# Fitting an antibody to cytidine deaminase

An arginine on one strand of the target, cytidine deaminase, stood out at this site, with five light-chain residues of the starting antibody Fv gathered around it. Nearby lay a nonpolar patch and several charged loops.

Target: MTESDRKTPIDALFDAAGSVRERAHAPYSRFRVGAAVIDETGALHTGCNVENAAYPEGICAEAAAIAAMVASGGRRIRAIAVIGSGAAMTTPCGGCRQRIREFADADTRIHLHDPATDSRHSLSLEELLPLAFGPANLKDEIR

Starting design: VH: EVQLQESGTELVKPGASVKISCKASGYTDPDDAMHWVKQRPEQGLEWIGYIRPANGIKKYNEKFKVKATLTADQSSSTAYMQLNSLTSEDSAVYFCKRDDSRSRYKDYWGQGTTLTVSS VL: DIELTQSPSSLSASLGGKVTITCKASQDIGSIDGWYQHKPGKGPRLLIHYTSKLVPGIPSRFRGSGSGRDYSFSISNLEGGDIATYYCLQVFLVPTFGGGTKLEIK

Predicted complex (target, then binder):
């Protein structure tokens, strides 16, 4: 066990997402998702999906991680990783892409894991949610 | 406009402690982190840690967690860094830096506080 | 901790010229969080954030690019006011700065 065996920062992000995923409340789908966010100061926040018997009332992992970030005073998403429990690469749902946008820019990196190839992917928010409505759409129209 | 004003230059003896202040003027969001950065010639810039004044949440670089203590007074918009058990290695310029949650593109820096530790 | 290896440590260039500074991370960081200009007696000034995004009010002759571990910063049409030391910054978990590049203009 040498210094060269230390986990990378991106490893730490995926490990945190994977760990919190195991705590998910997903009795209806049995599909667990974890998310980990690095905020503008470098601090780490996590969340997992929380299903509801009234299916529309579920909370995705990304929303939970963002809520944890904001509750701790974090204001921007530096990076986010999302890990699911299925055989296919899990990506944020459309609603959670918009939730990420509130605290992120078009270039913000979304880190995903493809279990079929055991590979990691880095995508921009713009690739996942092109031409997104964001805070700038509201600021200059009031003036 | 936000401006950060640090306390003035300090000359102190080895083994003493010093408390450096950083006062924000203008509108600031108390949830925004106030960071501290050490600058020495030849060593560049080192991040010391941050504090969020609104809730007191803080994080330290491991190198400084014994050396530095960060506090804040939200009512006066002032952050403080206390440096303990001073040695000549602590002689440096110390900056405060504040994030700006209203503008994702801005941060603000103090003018720097020069600390000289001499026998 | 992530090391940022900034090159060169110093350089000299002519008015109106162009310089390029590189910042190589010891690990993949996804983006460089800032490029700063620092002049004696003042606090550093943020020029570019998130690899390539120009801070409002900063001239477009300042540019940034890169991905993964490899990041670049350039200044075109050099002016006397560009004499400064430049730093890169990343904030992934533990913030770290590059070693700095001192720019002189003849």
């Amino acid at each position: 066990m040498t210094e060269s065996d230390r986990k990378t920062p991106i490893d730490a992000l995926f490990d945190a997402a994977g760990s919190v995923r195991e705590r998910a409340h997903a009795p209806y789908s049995r599909f667990r998702v974890g998310a980990a966010v690095i905020d503008e100061t470098g601090a780490l926040h996590t969340g997992c999906n929380v299903e509801n018997a009234a299916y529309p009332e579920g909370i995705c992992a990304e929303a939970a991680a963002i809520a944890a970030m904001v509750a701790s005073g974090g204001r921007r998403i530096r990076a986010i990783a999302v890990i699911g429990s299925g055989a296919a690469m899990t990506t944020p749902c459309g609603g959670c892409r918009q939730r990420i946008r509130e605290f992120a820019d078009a270039d913000t990196r979304i880190h995903l894991h493809d279990p079929a190839t055991d590979s990691r992917h880095s995508l921009s928010l713009e690739e996942l949610l092109p031409l997104a409505f964001g805070p700038a759409n509201l600021k200059d129209e009031i003036r | 406009e936000v401006q950060l004003q640090e306390s003035g230059t300090e000359l102190v003896k080895p083994g003493a402690s010093v408390k450096i202040s950083c006062k924000a003027s203008g509108y600031t969001d108390p949830d925004d982190a106030m960071h501290w950065v050490k600058q020495r010639p030849e060593q560049g810039l080192e991040w010391i840690g941050y504090i969020r004044p609104a809730n007191g949440i803080k994080k330290y670089n491991e190198k400084f967690k014994v050396k530095a203590t960060l506090t804040a007074d939200q009512s006066s918009s002032t952050a403080y860094m206390q440096l303990n058990s001073l040695t000549s290695e602590d002689s440096a310029v110390y900056f405060c830096k504040r994030d700006d949650s209203r503008s994702r593109y801005k941060d603000y820096w103090g003018q720097g506080t020069t600390l000289t530790v001499s026998s | 901790d992530i090391e940022l290896t900034q090159s060169p440590s110093s350089l000299s260039a002519s008015l109106g010229g162009k310089v390029t500074i590189t910042c190589k991370a010891s690990q993949d960081i996804g983006s460089i969080d800032g490029w700063y200009q620092h002049k004696p007696g003042k606090g550093p000034r943020l020029l570019i954030h998130y690899t390539s995004k120009l801070v409002p009010g900063i001239p477009s002759r300042f540019r940034g690019s890169g991905s993964g571990r490899d990041y670049s910063f350039s200044i075109s049409n050099l002016e006397g006011g560009d004499i400064a030391t430049y730093y890169c910054l990343q904030v992934f978990l533990v913030p770290t700065f590059g070693g700095g590049t001192k720019l002189e203009i003849k």

Every structure and outcome here was computed, and no affinity was measured. Antibody residues are marked heavy or light and numbered sequentially along each chain; unmarked residues belong to the target.

## Round 1: heavy I to W at position 57, R to N at 104

Heavy I57 rested on S72, while heavy R104 lay against R76 and formed a salt bridge with D105. Replacing both was predicted to be harmful. No reliable pose emerged, so added bulk and lost charge both remained plausible causes.

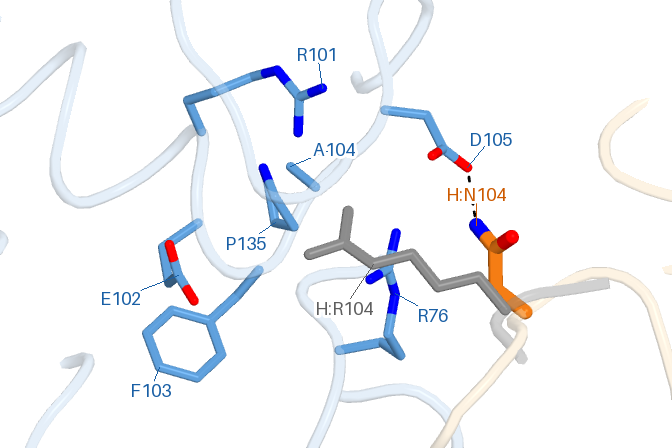
Heavy R to N at position 104 near R76 and D105, with the old side chain gray, the new one orange and target residues blue. Here and below, any dashes link polar atoms that lie close in one sampled model; the text goes by what most predictions agree on, which may be fewer bonds.

## Round 2: heavy D to E at position 32; light D to N at 28, D to S at 33

Heavy D32 grazed R75, light D28 touched I10, and light D33 paired with R78. Predicted binding was sharply reduced, and the complex could not be placed reliably. Losing the R78 salt bridge was a likely contributor, though never tested alone.

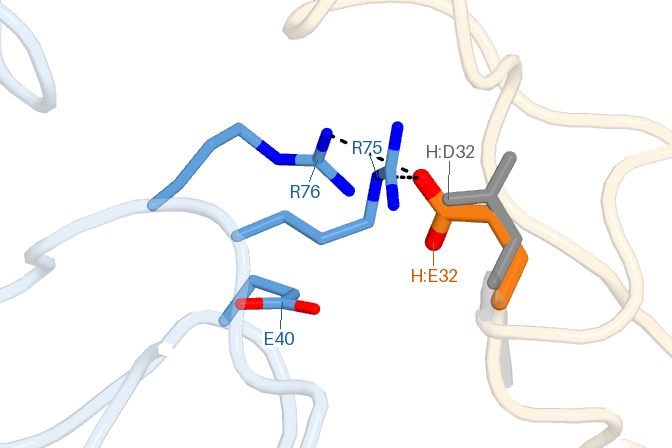
Heavy D to E at position 32, with E40, R75 and R76.

## Round 3: light G to D at position 30

Light G30 only brushed R109. With aspartate there, predicted binding improved, and this became the working design. Light D30 made a salt bridge with R78, lay against R109 and hydrogen-bonded to H111. A carboxylate probably suited this basic corner, where glycine had offered no side chain.

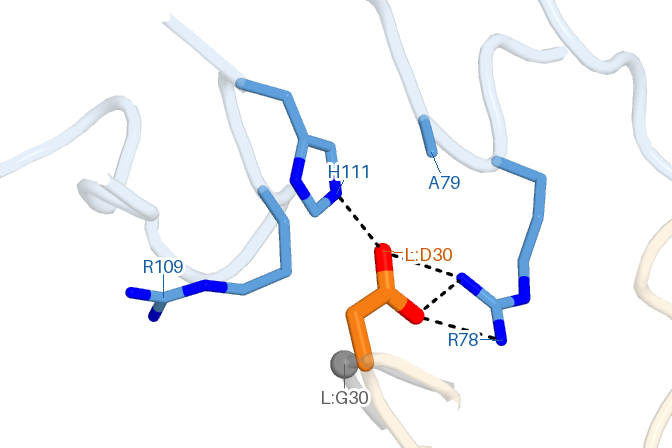
Light G to D at position 30, with R78, R109 and H111.

## Round 4: heavy Y to K at position 50; light F to P at 92

Heavy Y50 hydrogen-bonded to T41, and light F92 covered P9, I10, L13, I38 and A79. The pair was predicted to be harmless but was not kept. Lysine preserved the T41 bond, and proline met P9, I38 and R78. Contacts also shifted elsewhere, perhaps offsetting the smaller nonpolar footprint.

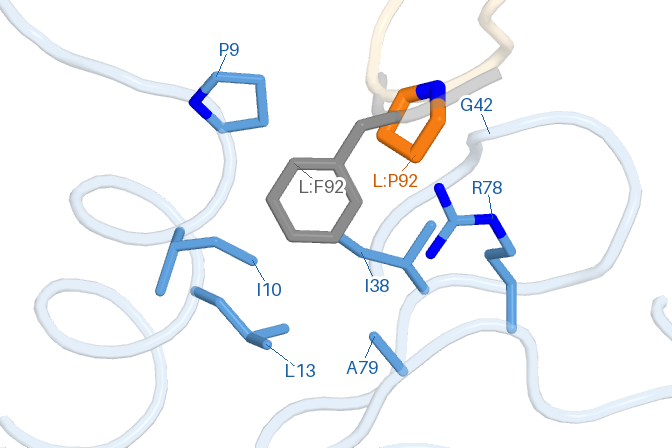
Light F to P at position 92, with P9, I10, L13 and I38.

## Round 5: light S to N at position 52

Light S52 had no lasting contact with the target. Predicted binding was unchanged, and serine stayed. Asparagine found no steady partner either, presumably because the position lay outside the interface.

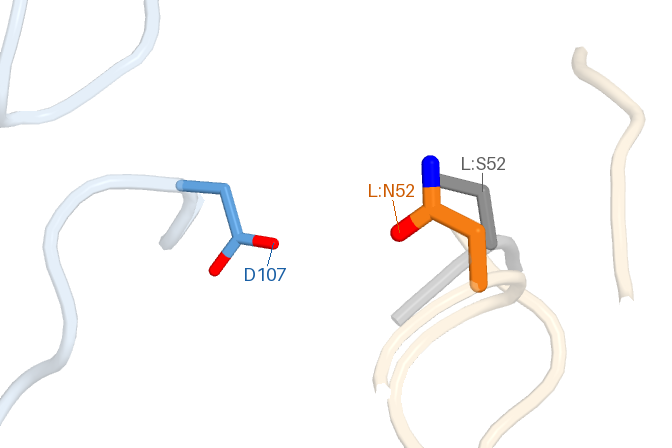
Light S to N at position 52, with D107.

## Round 6: light Y to A at position 50, L to V at 93

Light Y50 hydrogen-bonded to the R78 and R109 backbones and touched D107 and T108. Light L93 nestled against P9 and I38, its backbone bonded to that of G42. Shortening both was predicted to be very harmful. No dependable pose remained, and lost packing at either position could have been responsible.

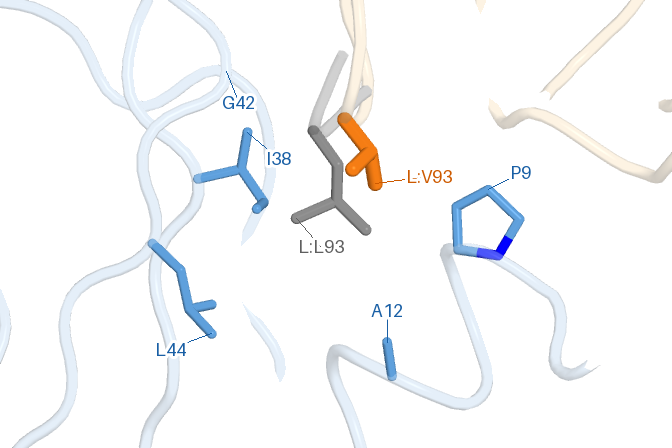
Light L to V at position 93, with P9, I38 and G42.

## Round 7: light L to T at position 93

This time light L93, the neighbour of P9, I38 and G42, changed alone. Predicted binding was greatly reduced, with no trustworthy pose to inspect. Threonine, like valine, is shorter than leucine and branches next to the backbone, suggesting that leucine's reach and shape mattered.

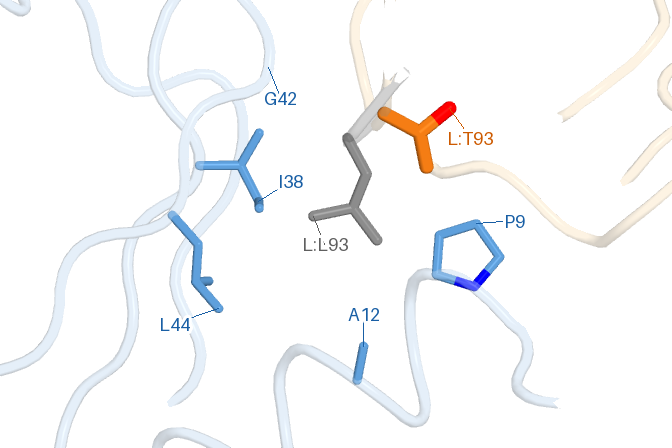
Light L to T at position 93, with P9, I38 and G42.

## Round 8: heavy Y to G at position 50; light I to L at 29, P to D at 95

Heavy Y50 held T41, light I29 skimmed P9 and I10, and light P95 grazed T41. Together these substitutions severely reduced predicted binding and left the pose uncertain. Removing an aromatic ring or exchanging a rigid proline for a charge might each have been costly.

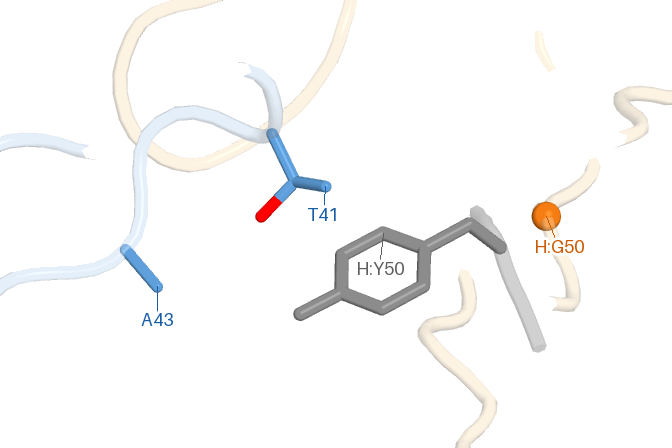
Heavy Y to G at position 50, with T41 and A43.

## Round 9: light F to W at position 92

Light F92 sat among P9, I10, L13, I38 and A79. The larger ring was predicted to be harmful. Tryptophan kept those neighbours and added R78, so its own contacts did not explain the result. Light L93 lost touch with P9, however, hinting at crowding.

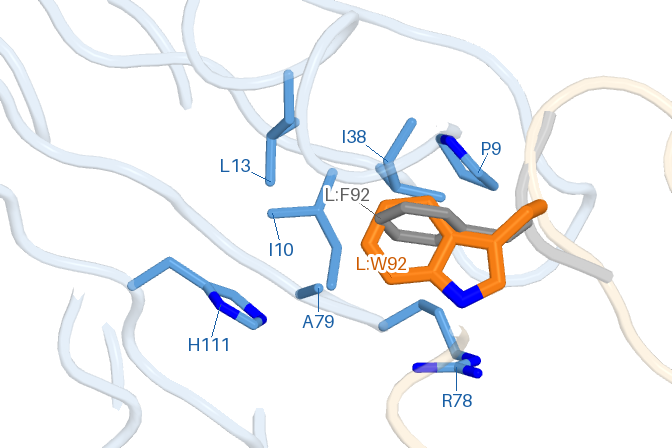
Light F to W at position 92, with P9, I10, L13 and R78.

## Round 10: heavy D to Q at position 99; light V to N at 91

Heavy D99 lay close to E40, another acid, and light V91 leaned on R78. The pair was predicted to be helpful and entered the working design. Both new amides hydrogen-bonded to the E40 backbone. Relief of charge repulsion and the added bonds probably contributed, although neither substitution was isolated.

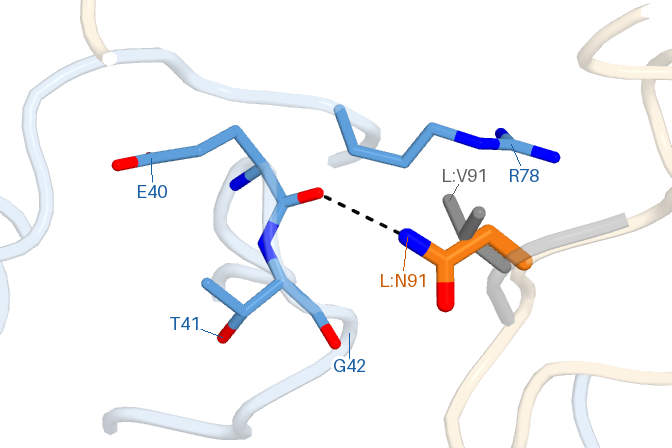
Light V to N at position 91, with E40, T41 and R78.

## Round 11: heavy D to E at position 31, Y to R at 50; light F to Y at 92

Heavy D31 formed a salt bridge with R75, heavy Y50 bonded to T41, and light F92 covered P9, I10, L13 and A79. A large reduction in predicted binding followed. Heavy E31 lost the bridge, while heavy R50 and light Y92 gained hydrogen bonds to the T41 and P9 backbones, respectively. The broken ion pair, or the cost of burying polar groups, may have outweighed those gains.

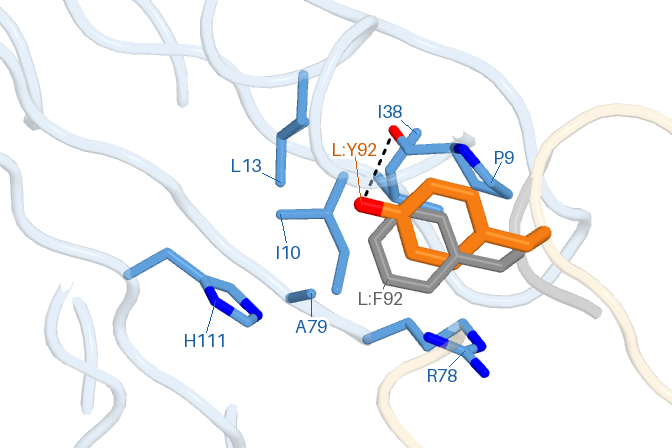
Light F to Y at position 92, with P9, I10 and R78.

## Round 12: light S to L at position 31

Light S31 hydrogen-bonded through its backbone to R78. Leucine was predicted to be harmless, but was not adopted. It lay against R78 while light D33 lost packing there, apparently an even trade.

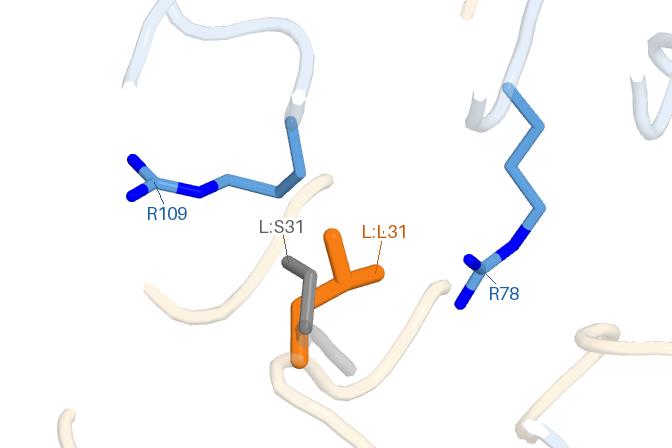
Light S to L at position 31, with R78 and R109.

## Round 13: heavy Y to W at position 50, D to N at 100; light D to L at 28

Heavy Y50 bonded to T41, the heavy D100 backbone bonded to R76, and light D28 scarcely reached I10. Predicted binding improved, and all three substitutions were carried forward. Heavy W50 rested on T41 and hydrogen-bonded to its backbone, heavy N100 only brushed R76, and light L28 settled against I10. Leucine plausibly suited that nonpolar neighbour better than an acid, but its share was unknown.

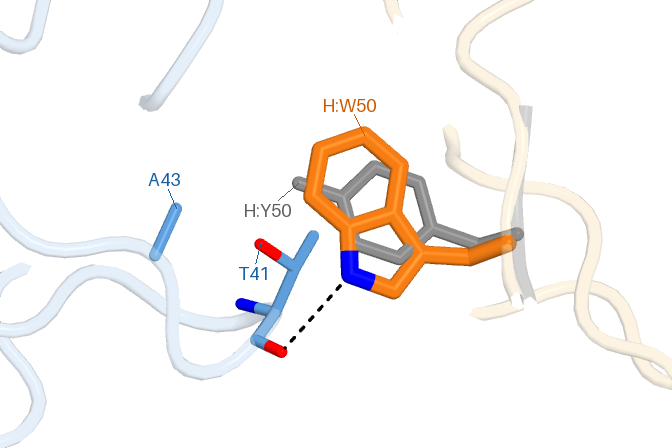
Heavy Y to W at position 50, with T41 and A43.

## Round 14: heavy W to Y at position 50; light S to L at 31

Heavy W50 held the T41 backbone, and light S31 now just grazed R78. Predicted binding was essentially unchanged, so the working design stood. Tyrosine again bonded to T41, and leucine met R78. Since that leucine had been neutral alone, tryptophan was probably not the main source of the previous gain.

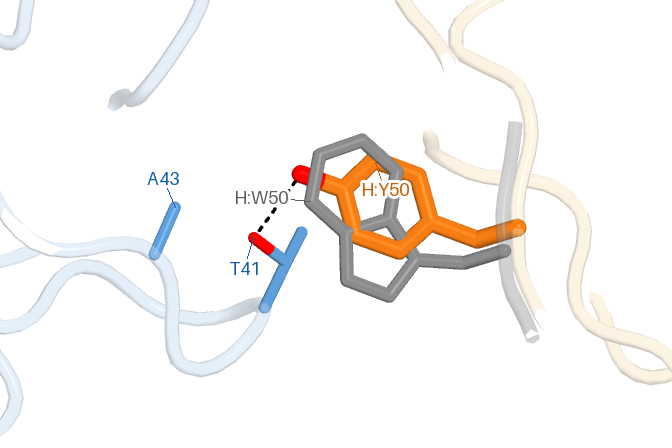
Heavy W to Y at position 50, with T41 and A43.

## What the predictions favored

The best design came from round 13 and retained the substitutions of rounds 3 and 10. Its predicted binding was greatly improved over the start, with a confidently modelled interface.

Final design: VH: EVQLQESGTELVKPGASVKISCKASGYTDPDDAMHWVKQRPEQGLEWIGWIRPANGIKKYNEKFKVKATLTADQSSSTAYMQLNSLTSEDSAVYFCKRQNSRSRYKDYWGQGTTLTVSS VL: DIELTQSPSSLSASLGGKVTITCKASQLIDSIDGWYQHKPGKGPRLLIHYTSKLVPGIPSRFRGSGSGRDYSFSISNLEGGDIATYYCLQNFLVPTFGGGTKLEIK

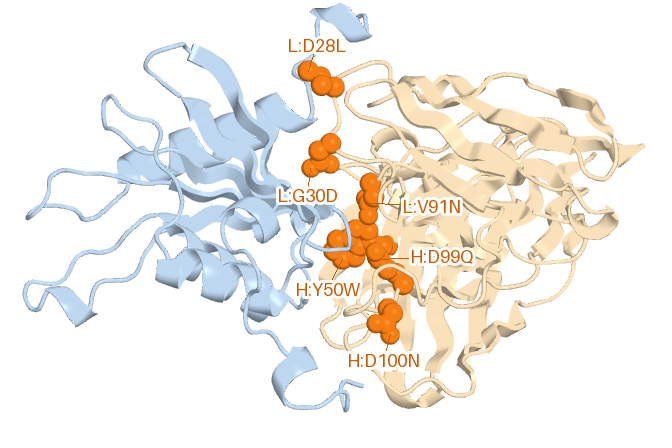
The final complex, with the target pale blue, the antibody pale orange and side chains that differ from the start as orange spheres.

The predictions favored matching the target's charges locally: aspartates at light 30 and 33 facing R78 and at heavy 31 facing R75, with heavy R52 meeting D39 and E40, and heavy R104 meeting D105 and D107. Of these, only light D30 was tested alone. Beside E40, neutral amides at heavy 99 and light 91 were preferred as a pair, while T41 accepted tyrosine or tryptophan at heavy 50, and apparently lysine too.

On the patch around P9, I10 and I38, the favored design placed nonpolar side chains: light L28, F92 and L93. The clearest things to avoid were a short, branched replacement for light L93 and a ring larger than phenylalanine at light 92. With less certainty, the predictions also argued against giving up the salt bridges of light D33, heavy D31 and heavy R104.